Biochemist: The target is ferrous iron transport protein A from Allomuricauda: MATVADLVHGQKGVIKEFSEHTLPIKLLELGCLPGNIVELVQVAPLKDPIYINLSGSHIAIRRSLARCIELDIIEDTSAI

The starting antibody Fv, with heavy (HC) and light (LC) chains each numbered sequentially, is: VH: QVQLLESGGGLVQPGRSLRLSCAASGFTYRYYIDHWVRQPPGKGLEWVSGSYSVGNRTVYADSVKGRFTISRDSAKNSLHLQMNSLRVEDTALYYCAKRIFGPPPPGGPPKIKVIWGQGTMVTVSS VL: AIRMTQSPSSLSASVGDRVTITCRASQSVGIALNWYQQKPGKAPNLLIYAASNLQSGVPSRFSGSGSGTDFTLTISSLQPEDFATYYCQQFDDDPKTFGGGTKVEIK

Modelled complex:
Amino acid sequence: MATVADLVHGQKGVIKEFSEHTLPIKLLELGCLPGNIVELVQVAPLKDPIYINLSGSHIAIRRSLARCIELDIIEDTSAI
Amino acid sequence: QVQLLESGGGLVQPGRSLRLSCAASGFTYRYYIDHWVRQPPGKGLEWVSGSYSVGNRTVYADSVKGRFTISRDSAKNSLHLQMNSLRVEDTALYYCAKRIFGPPPPGGPPKIKVIWGQGTMVTVSS
Amino acid sequence: AIRMTQSPSSLSASVGDRVTITCRASQSVGIALNWYQQKPGKAPNLLIYAASNLQSGVPSRFSGSGSGTDFTLTISSLQPEDFATYYCQQFDDDPKTFGGGTKVEIK
């Protein structure tokens, strides 16, 4: 299952419903809601944290937290 | 639409107990946070306690920890605050609030709503 | 608990003025900061969530900026309905904490 930690630079995904076995309270309070679009902006020089664009906000999160955010990756498919 | 109504406030002597209730009506998405926030007369807001819809997490301000207990009754769609060992400094208007995290509309960001009750007054005096 | 210091505690301004309110946290809260508006006798209303995100239905003259420890709420052109008390609140760490409030009064 793809997560925010699996995004490549500039890639976007849609946040999936949270598992009841995770504890995403801080991310929920930041607006990391199911159905929201997340884009990877940048990875820090030491490979952690990562910088994401969430509804116009750029936030830094640890990769360990990013692995808790399951995504449907947005494919750049425009036709059909 | 969600509406909140607090009850259970009143005048009590120090050392006594009160139980506040917050009745919720209307539809809520499964992701939400319940809060109690208080405001002493003429003063600022103070966060008191929170209960998260995910996990078994409850949180308390240091000033009330050990004396106050937040709880939720899912069957009645109500939130409660058991207030024991009340002190004069607990005198305040007590609001319940619910931060509701809804599913996003098509093509747009998800909606966040914060719904507040009207408050119930607690007065602790000798 | 994270202390939130809000400045000024009160201000007087005229309709049309640009108003700036600041909030400082005792430690970094990232972008985990909300702004609320409260009118006398009413419950607070959320204006801005996560430092800079305008709540649905809030006029565009309101804006928020900042990250870490220093945050600003700006009202670009004050309107009569904007005379109220404004509170910041951090939600980075429990317990949540509010600033002391800024009362905006008509000059």

Structural biologist: Every structure and binding outcome here is a prediction, and nothing is measured.

Biochemist: What happens with HC R57V and LC F91R/K96Y?

Structural biologist: HC Arg57 touches target Ile25, LC Phe91 rests on target Glu29 and Leu30, and LC Lys96 pairs with that glutamate. The candidate is less likely to bind, by the model, and has no reliable pose. Losing both aromatic packing and a salt bridge may explain it.

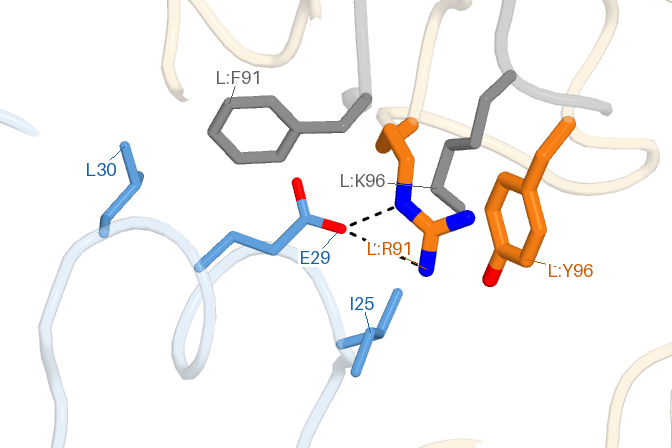
LC F91R/K96Y near target Ile25, Glu29 and Leu30, with old side chains gray, new ones orange and target residues blue. Throughout, dashed lines are the polar contacts of just the one model drawn; the description keeps to bonds found in a majority of the models.

Biochemist: And HC K113E with LC G30V/I31T?

Structural biologist: Only LC Ile31 has steady contacts, with target Leu30 and Ile59. Predicted binding becomes far more likely, so this is the new parent. LC Val30 meets target Pro49, Ala60 and Arg62, while LC Thr31 hydrogen-bonds to the Ala60 backbone. LC Ser28 and Asp92 also engage target Arg62. HC Glu113 makes no steady contact, so added LC packing and hydrogen bonding probably drive the gain.

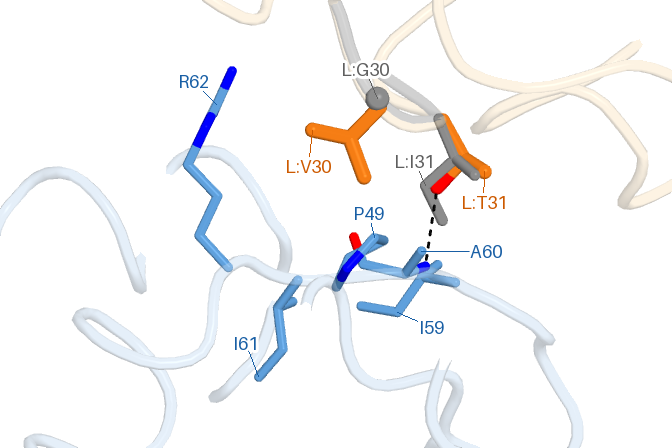
LC G30V/I31T beside target Pro49, Ala60 and Arg62.

Biochemist: How about HC Y31R/P104S with LC D92T?

Structural biologist: HC Tyr31 covers target Leu28 and Leu33, HC Pro104 meets target Gly35 and Asn36, and LC Asp92 bonds with target Lys26 and Arg62. The model makes binding far less likely and settles on no pose. Two packing rings and a salt bridge go together, so any could matter.

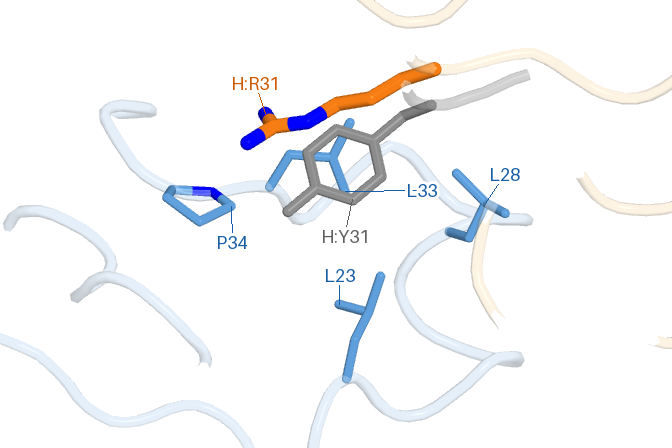
HC Y31R near target Leu28 and Leu33.

Biochemist: What about HC Y31T/F101Y with LC F91N?

Structural biologist: The two HC aromatics share target Leu28 and Leu33, and LC Phe91 lies against target Glu29 and Leu30. This one is much less likely to bind, by the model. It docks differently: HC Thr31 loses contact, HC Tyr101 bonds to the target's Glu29 backbone, and LC Asn91 to target Gly35 and Asn36. These hydrogen bonds apparently cannot replace hydrophobic packing.

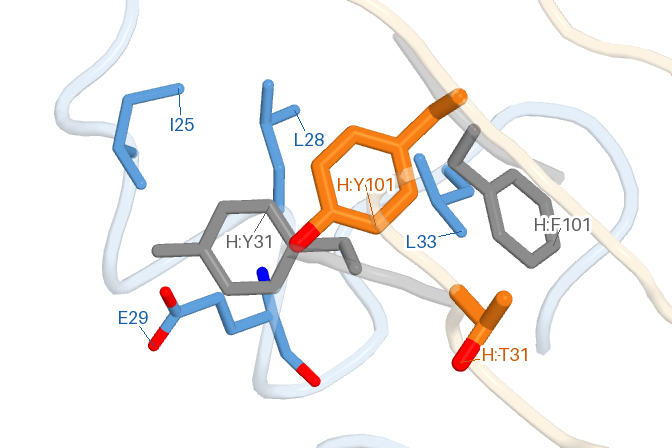
HC Y31T/F101Y near target Leu28, Glu29 and Leu33.

Biochemist: Take HC I33T/G102R with LC K96T.

Structural biologist: HC Ile33 touches target Leu28 and Glu29, HC Gly102 nothing steadily, and LC Lys96 pairs with target Glu29. The predicted chance of binding drops sharply. The pose shifts, HC Thr33 meets target Ile25, and HC Arg102 grazes target Leu33. LC Thr96 and HC Tyr52 both lose target Glu29, which may leave its charge poorly satisfied.

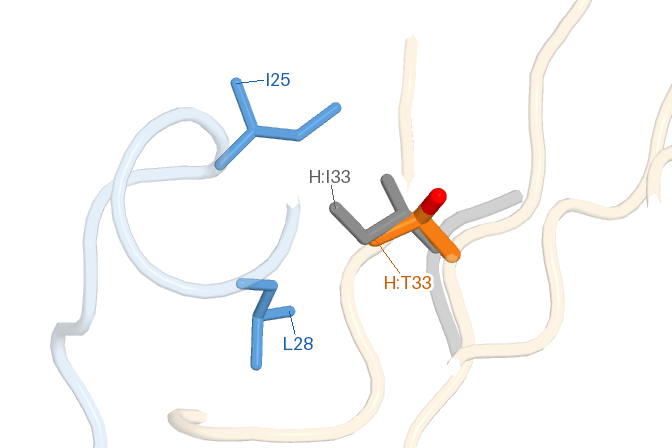
HC I33T near target Ile25 and Leu28.

Biochemist: And HC S53R/V54I with LC T31D?

Structural biologist: HC Ser53 grazes target Leu28, HC Val54 contacts target Leu23, and LC Thr31 bonds to the target's Ala60 backbone. Binding is far less likely by the model, with no dependable pose. Arginine may crowd the leucine, and aspartate lacks threonine's hydroxyl donor.

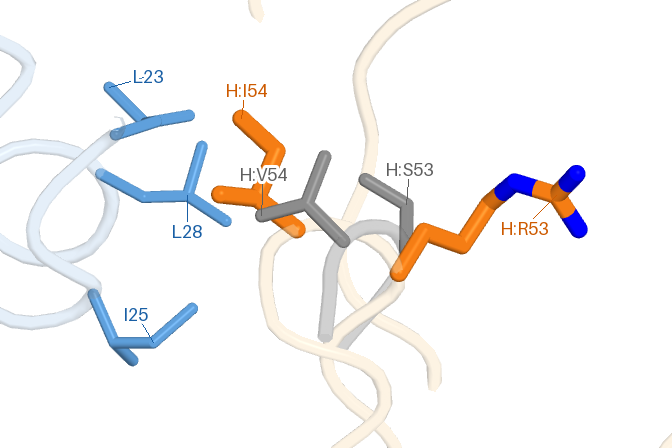
HC S53R/V54I near target Leu23, Ile25 and Leu28.

Biochemist: What does LC T31N/A50L/D93T do?

Structural biologist: LC Thr31 holds target Ala60, LC Ala50 skims target His58 and Ile59, and LC Asp93 has no steady partner. The model rates it much less likely to bind. LC Leu50 contacts target Ile59, but LC Asn31 touches Ala60 without the hydrogen bond, and LC Ser28 and Val30 lose target Arg62. The larger side chains may displace this loop.

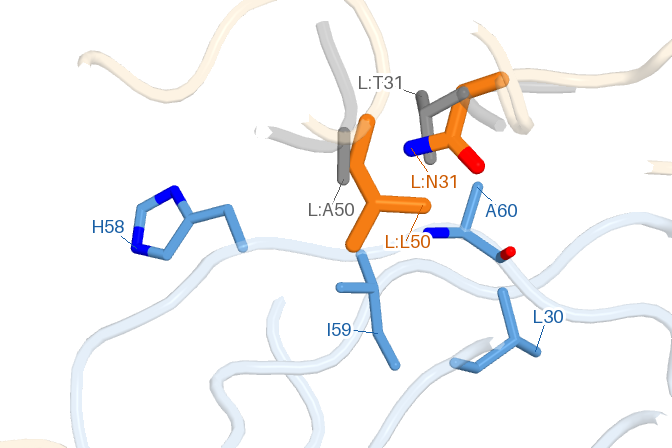
LC T31N/A50L beside target Ile59 and Ala60.

Biochemist: How does HC F101V with LC S52N/N53S fare?

Structural biologist: HC Phe101 spans target Leu28, Gly31 and Leu33. LC Ser52 grazes target His58, while LC Asn53 bonds to its backbone and touches target Ser57. Predicted binding is far less likely. HC Val101 misses target Leu28, LC Ser53 loses the hydrogen bond, and LC Asn52 adds little. Both shortened side chains seem to lack reach.

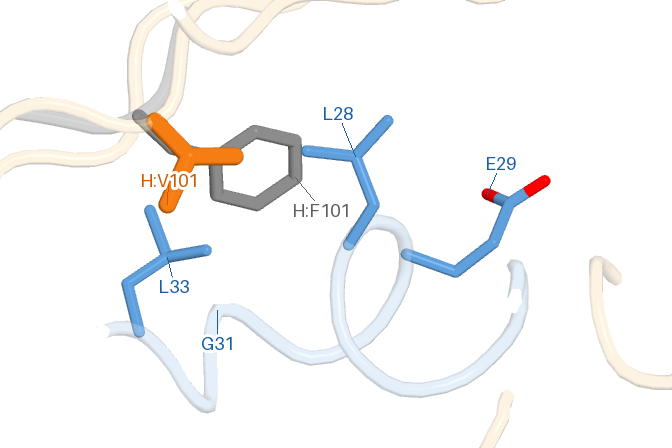
HC F101V near target Leu28, Gly31 and Leu33.

Biochemist: Consider HC Y32K with LC Y49F/D92K.

Structural biologist: HC Tyr32 brushes target Leu28, the framework's LC Tyr49 bonds to the target backbone at Glu29 and Leu30, and LC Asp92 pairs with target Arg62. The candidate is much less likely to bind, by the model, and its placement is uncertain. Phenylalanine lacks the hydroxyl, and LC Lys92 would face a like charge.

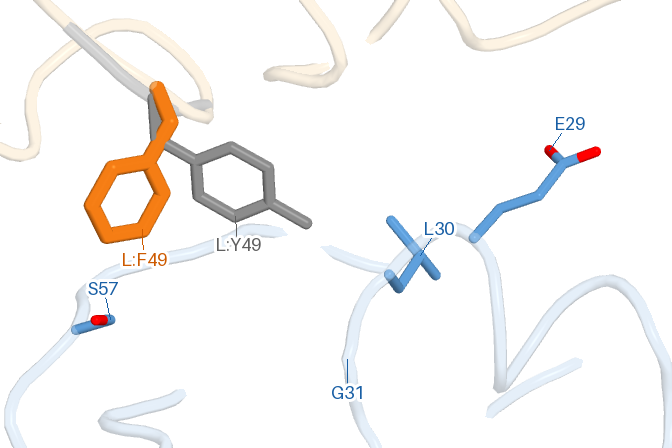
LC Y49F near target Glu29 and Leu30.

Biochemist: And HC F101G/P104F with LC D92E?

Structural biologist: HC Phe101 and Pro104 cover the target from Leu28 to Asn36, and LC Asp92 holds target Lys26 and Arg62. The modelled likelihood of binding falls steeply, and no clear pose emerges. Glutamate keeps the charge, so its extra length or a reshaped HC loop may be responsible.

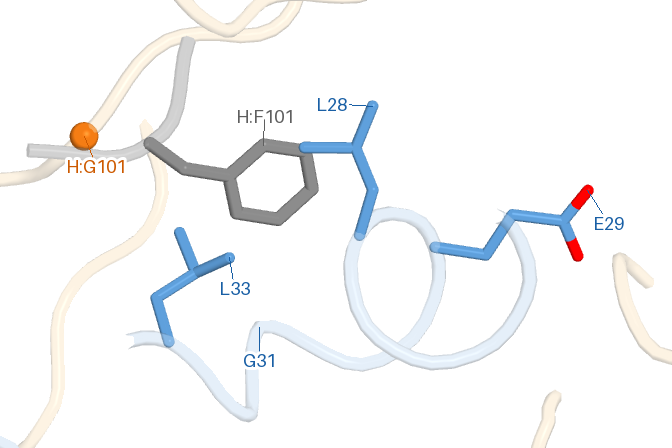
HC F101G near target Leu28, Gly31 and Leu33.

Biochemist: What of HC S53R with LC T31S/D92N?

Structural biologist: HC Ser53 is close to target Leu28, LC Thr31 holds target Ala60, and LC Asp92 pairs with target Arg62. The model finds binding far less likely, with no trustworthy pose. The LC mutations remove a methyl and a charge, but the recurring HC arginine could equally be the cause.

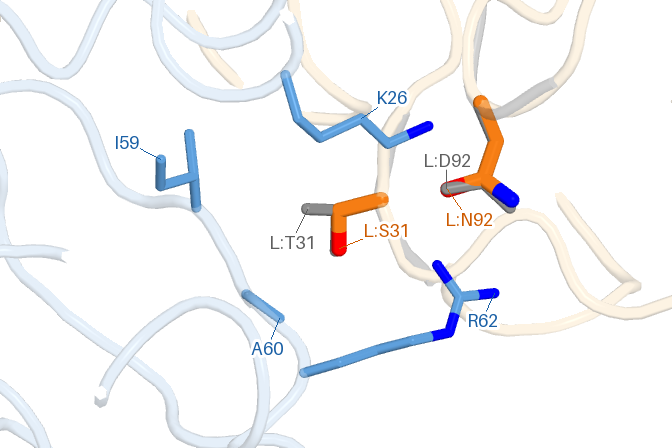
LC T31S/D92N near target Lys26, Ala60 and Arg62.

Biochemist: How about HC R99D/G102Y/I112R?

Structural biologist: HC Arg99 bonds to the target's Glu29 backbone, and the other two lack steady contacts. This candidate is more likely to bind, by the model, and becomes the parent. HC Arg112 supplies both that backbone bond and a salt bridge to Glu29, while HC Tyr102 grazes target Leu33. HC Asp99 sits near the glutamate's like charge, so the relocated arginine may be outweighing some repulsion.

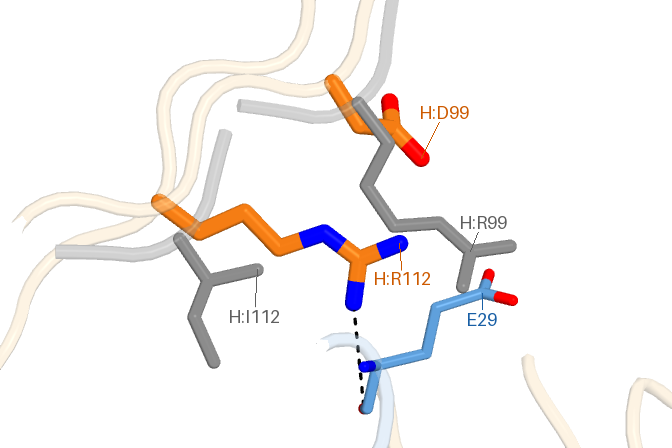
HC R99D/I112R around target Glu29.

Biochemist: What happens with HC Y31R/Y52F and LC F91W?

Structural biologist: HC Tyr31 now bonds to target Glu17 and contacts Phe18, Leu23, Leu28 and Pro34. HC Tyr52 touches target Ile25, and LC Phe91 target Lys26, Glu29 and Leu30. Binding becomes much less likely in the model. Both new aromatics keep contact, and HC Arg31 pairs with target Glu20, but it retains only Leu28 of the hydrophobic patch. HC Arg30 also loses target Glu17. One new salt bridge probably cannot repay that.

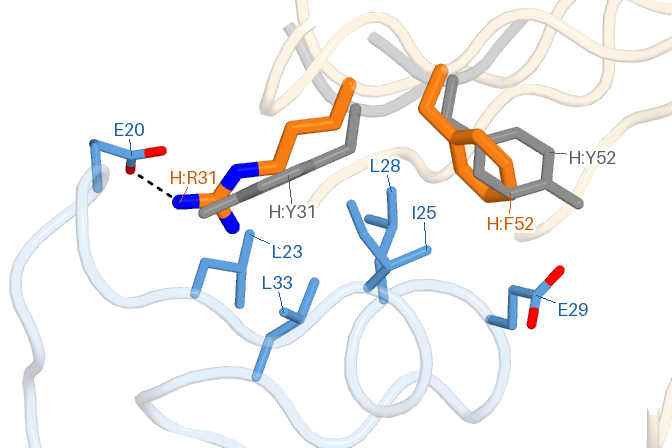
HC Y31R/Y52F near target Glu20, Ile25 and Leu28.

Biochemist: And HC F101L/P104A with LC V30I?

Structural biologist: HC Phe101 contacts target Leu28, Glu29 and Leu33, HC Pro104 target Gly35 and Asn36, and LC Val30 target Pro49 and Ala60 through Arg62. By the model, it is far less likely to bind. HC Leu101 keeps only target Leu28, HC Ala104 makes a backbone bond to target Asn36, and LC Ile30 loses target Ile61. Shape seems to matter beyond hydrophobicity.

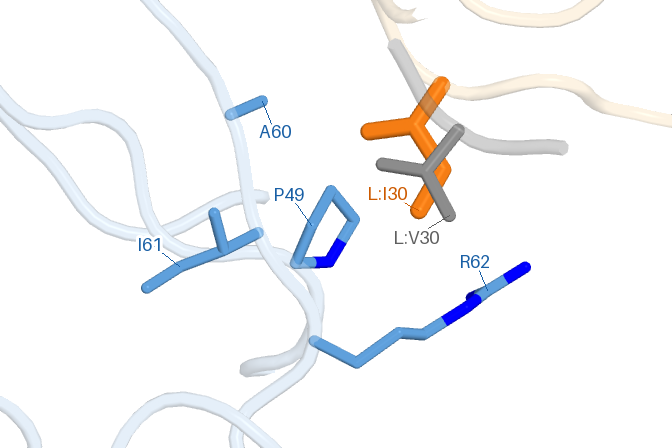
LC V30I beside target Pro49, Ala60, Ile61 and Arg62.

Biochemist: Take LC S28V/V30A/Y49H.

Structural biologist: LC Ser28 bonds through its backbone to target Arg62, LC Val30 nestles alongside, and LC Tyr49 bonds to target Ser57. The predicted chance of binding is much lower. LC Val28 keeps the backbone bond and LC His49 switches to target Glu29 and Leu30, but LC Ala30 merely grazes target Ala60. Alanine is probably too small here.

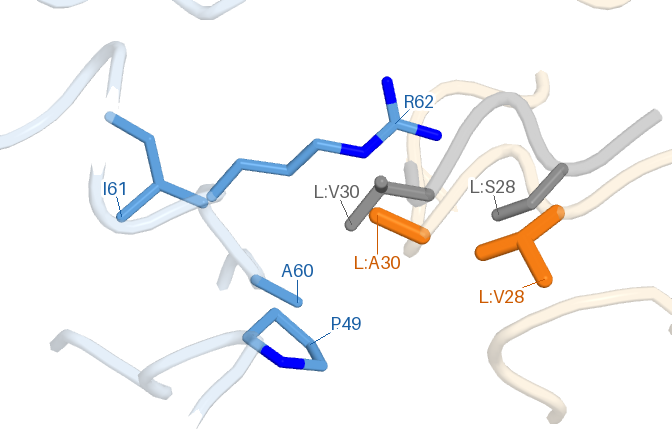
LC S28V/V30A near target Pro49, Ala60 and Arg62.

Biochemist: What about HC P104L with LC A50G/D92R?

Structural biologist: HC Pro104 meets target Gly35 and Asn36, LC Ala50 touches target Leu30, and LC Asp92 bridges target Lys26 and Arg62. The model considers binding far less likely and cannot place the antibody confidently. An arginine between two positive residues plausibly repels them.

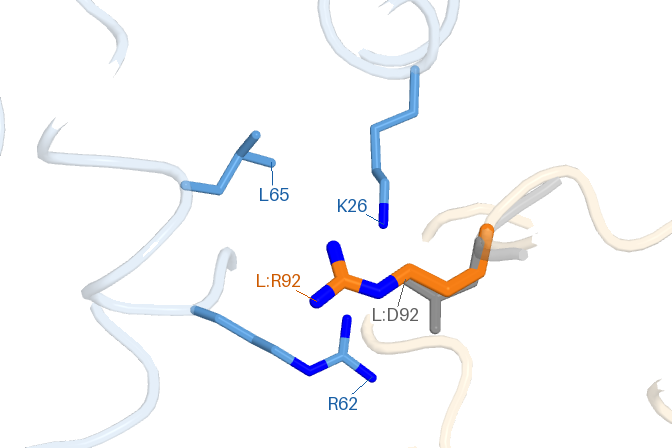
LC D92R near target Lys26 and Arg62.

Biochemist: And HC Y31G/Y52K with LC D92G?

Structural biologist: HC Tyr31 covers the patch around target Leu28, HC Tyr52 touches target Ile25, and LC Asp92 makes its two salt bridges. Modelled binding is much less likely, without a settled pose. The glycines erase two well-connected side chains, which may suffice to explain it.

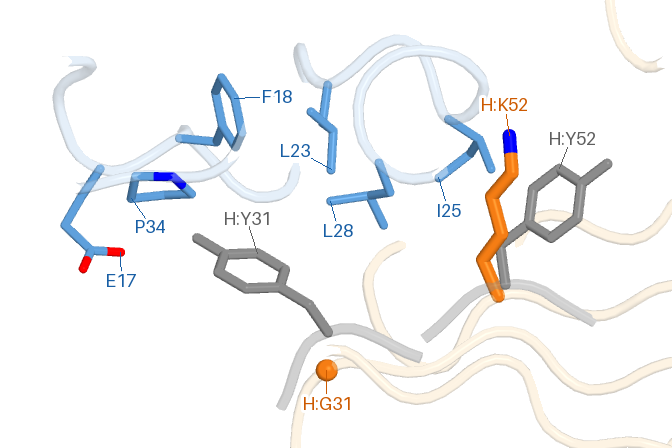
HC Y31G/Y52K near target Glu17, Ile25 and Leu28.

Biochemist: How does HC R30L/G55E with LC A50R fare?

Structural biologist: HC Arg30 pairs with target Glu17, HC Gly55 shares a backbone hydrogen bond with target Glu20, and LC Ala50 touches target Leu30. It is far less likely to bind, by the model, and no pose is convincing. Leucine cannot form the salt bridge, the new glutamate may repel target Glu20, and arginine may crowd target Leu30.

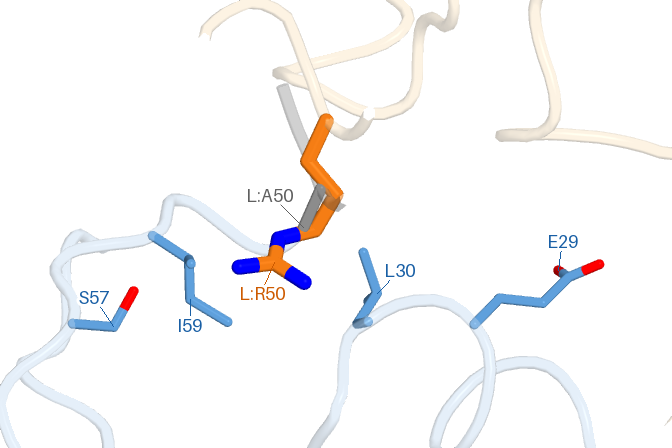
LC A50R near target Glu29, Leu30 and Ile59.

Biochemist: Which design comes out best?

Structural biologist: The one carrying HC R99D/G102Y/I112R/K113E and LC G30V/I31T. By the model, it is far more likely to bind than the start, with a confident interface: VH: QVQLLESGGGLVQPGRSLRLSCAASGFTYRYYIDHWVRQPPGKGLEWVSGSYSVGNRTVYADSVKGRFTISRDSAKNSLHLQMNSLRVEDTALYYCAKDIFYPPPPGGPPKREVIWGQGTMVTVSS VL: AIRMTQSPSSLSASVGDRVTITCRASQSVVTALNWYQQKPGKAPNLLIYAASNLQSGVPSRFSGSGSGTDFTLTISSLQPEDFATYYCQQFDDDPKTFGGGTKVEIK

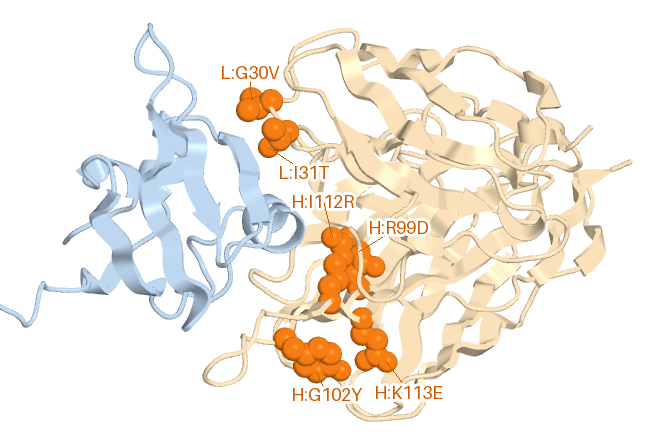
The final complex, with the target pale blue, the binder pale orange and side chains that differ from the start as orange spheres.

Biochemist: So what does this target want from a binder?

Structural biologist: The predictions favor hydrophobic cover and matched charges around its Ile25 to Leu30 helix, though grouped mutations leave each position's share uncertain. HC Tyr31, HC Phe101 and LC Phe91 provide the aromatic cover, with HC Pro104 against target Gly35 and Asn36. Target Glu29 suits positive partners, HC Arg112 and LC Lys96, as target Glu17 suits HC Arg30. Target Lys26 and Arg62 favor aspartate at LC 92. Along the target's Ser57 to Arg62 stretch, the model prefers a compact valine at LC 30 and hydrogen bonds from LC Thr31, Tyr49 and Asn53.

The predictions argue against stripping those aromatics, breaking the salt bridges, or adding bulk at LC 50 and HC 53. Even conservative swaps at the main contacts appear only in candidates less likely to bind, while both predicted gains include a new contact from a position that had none.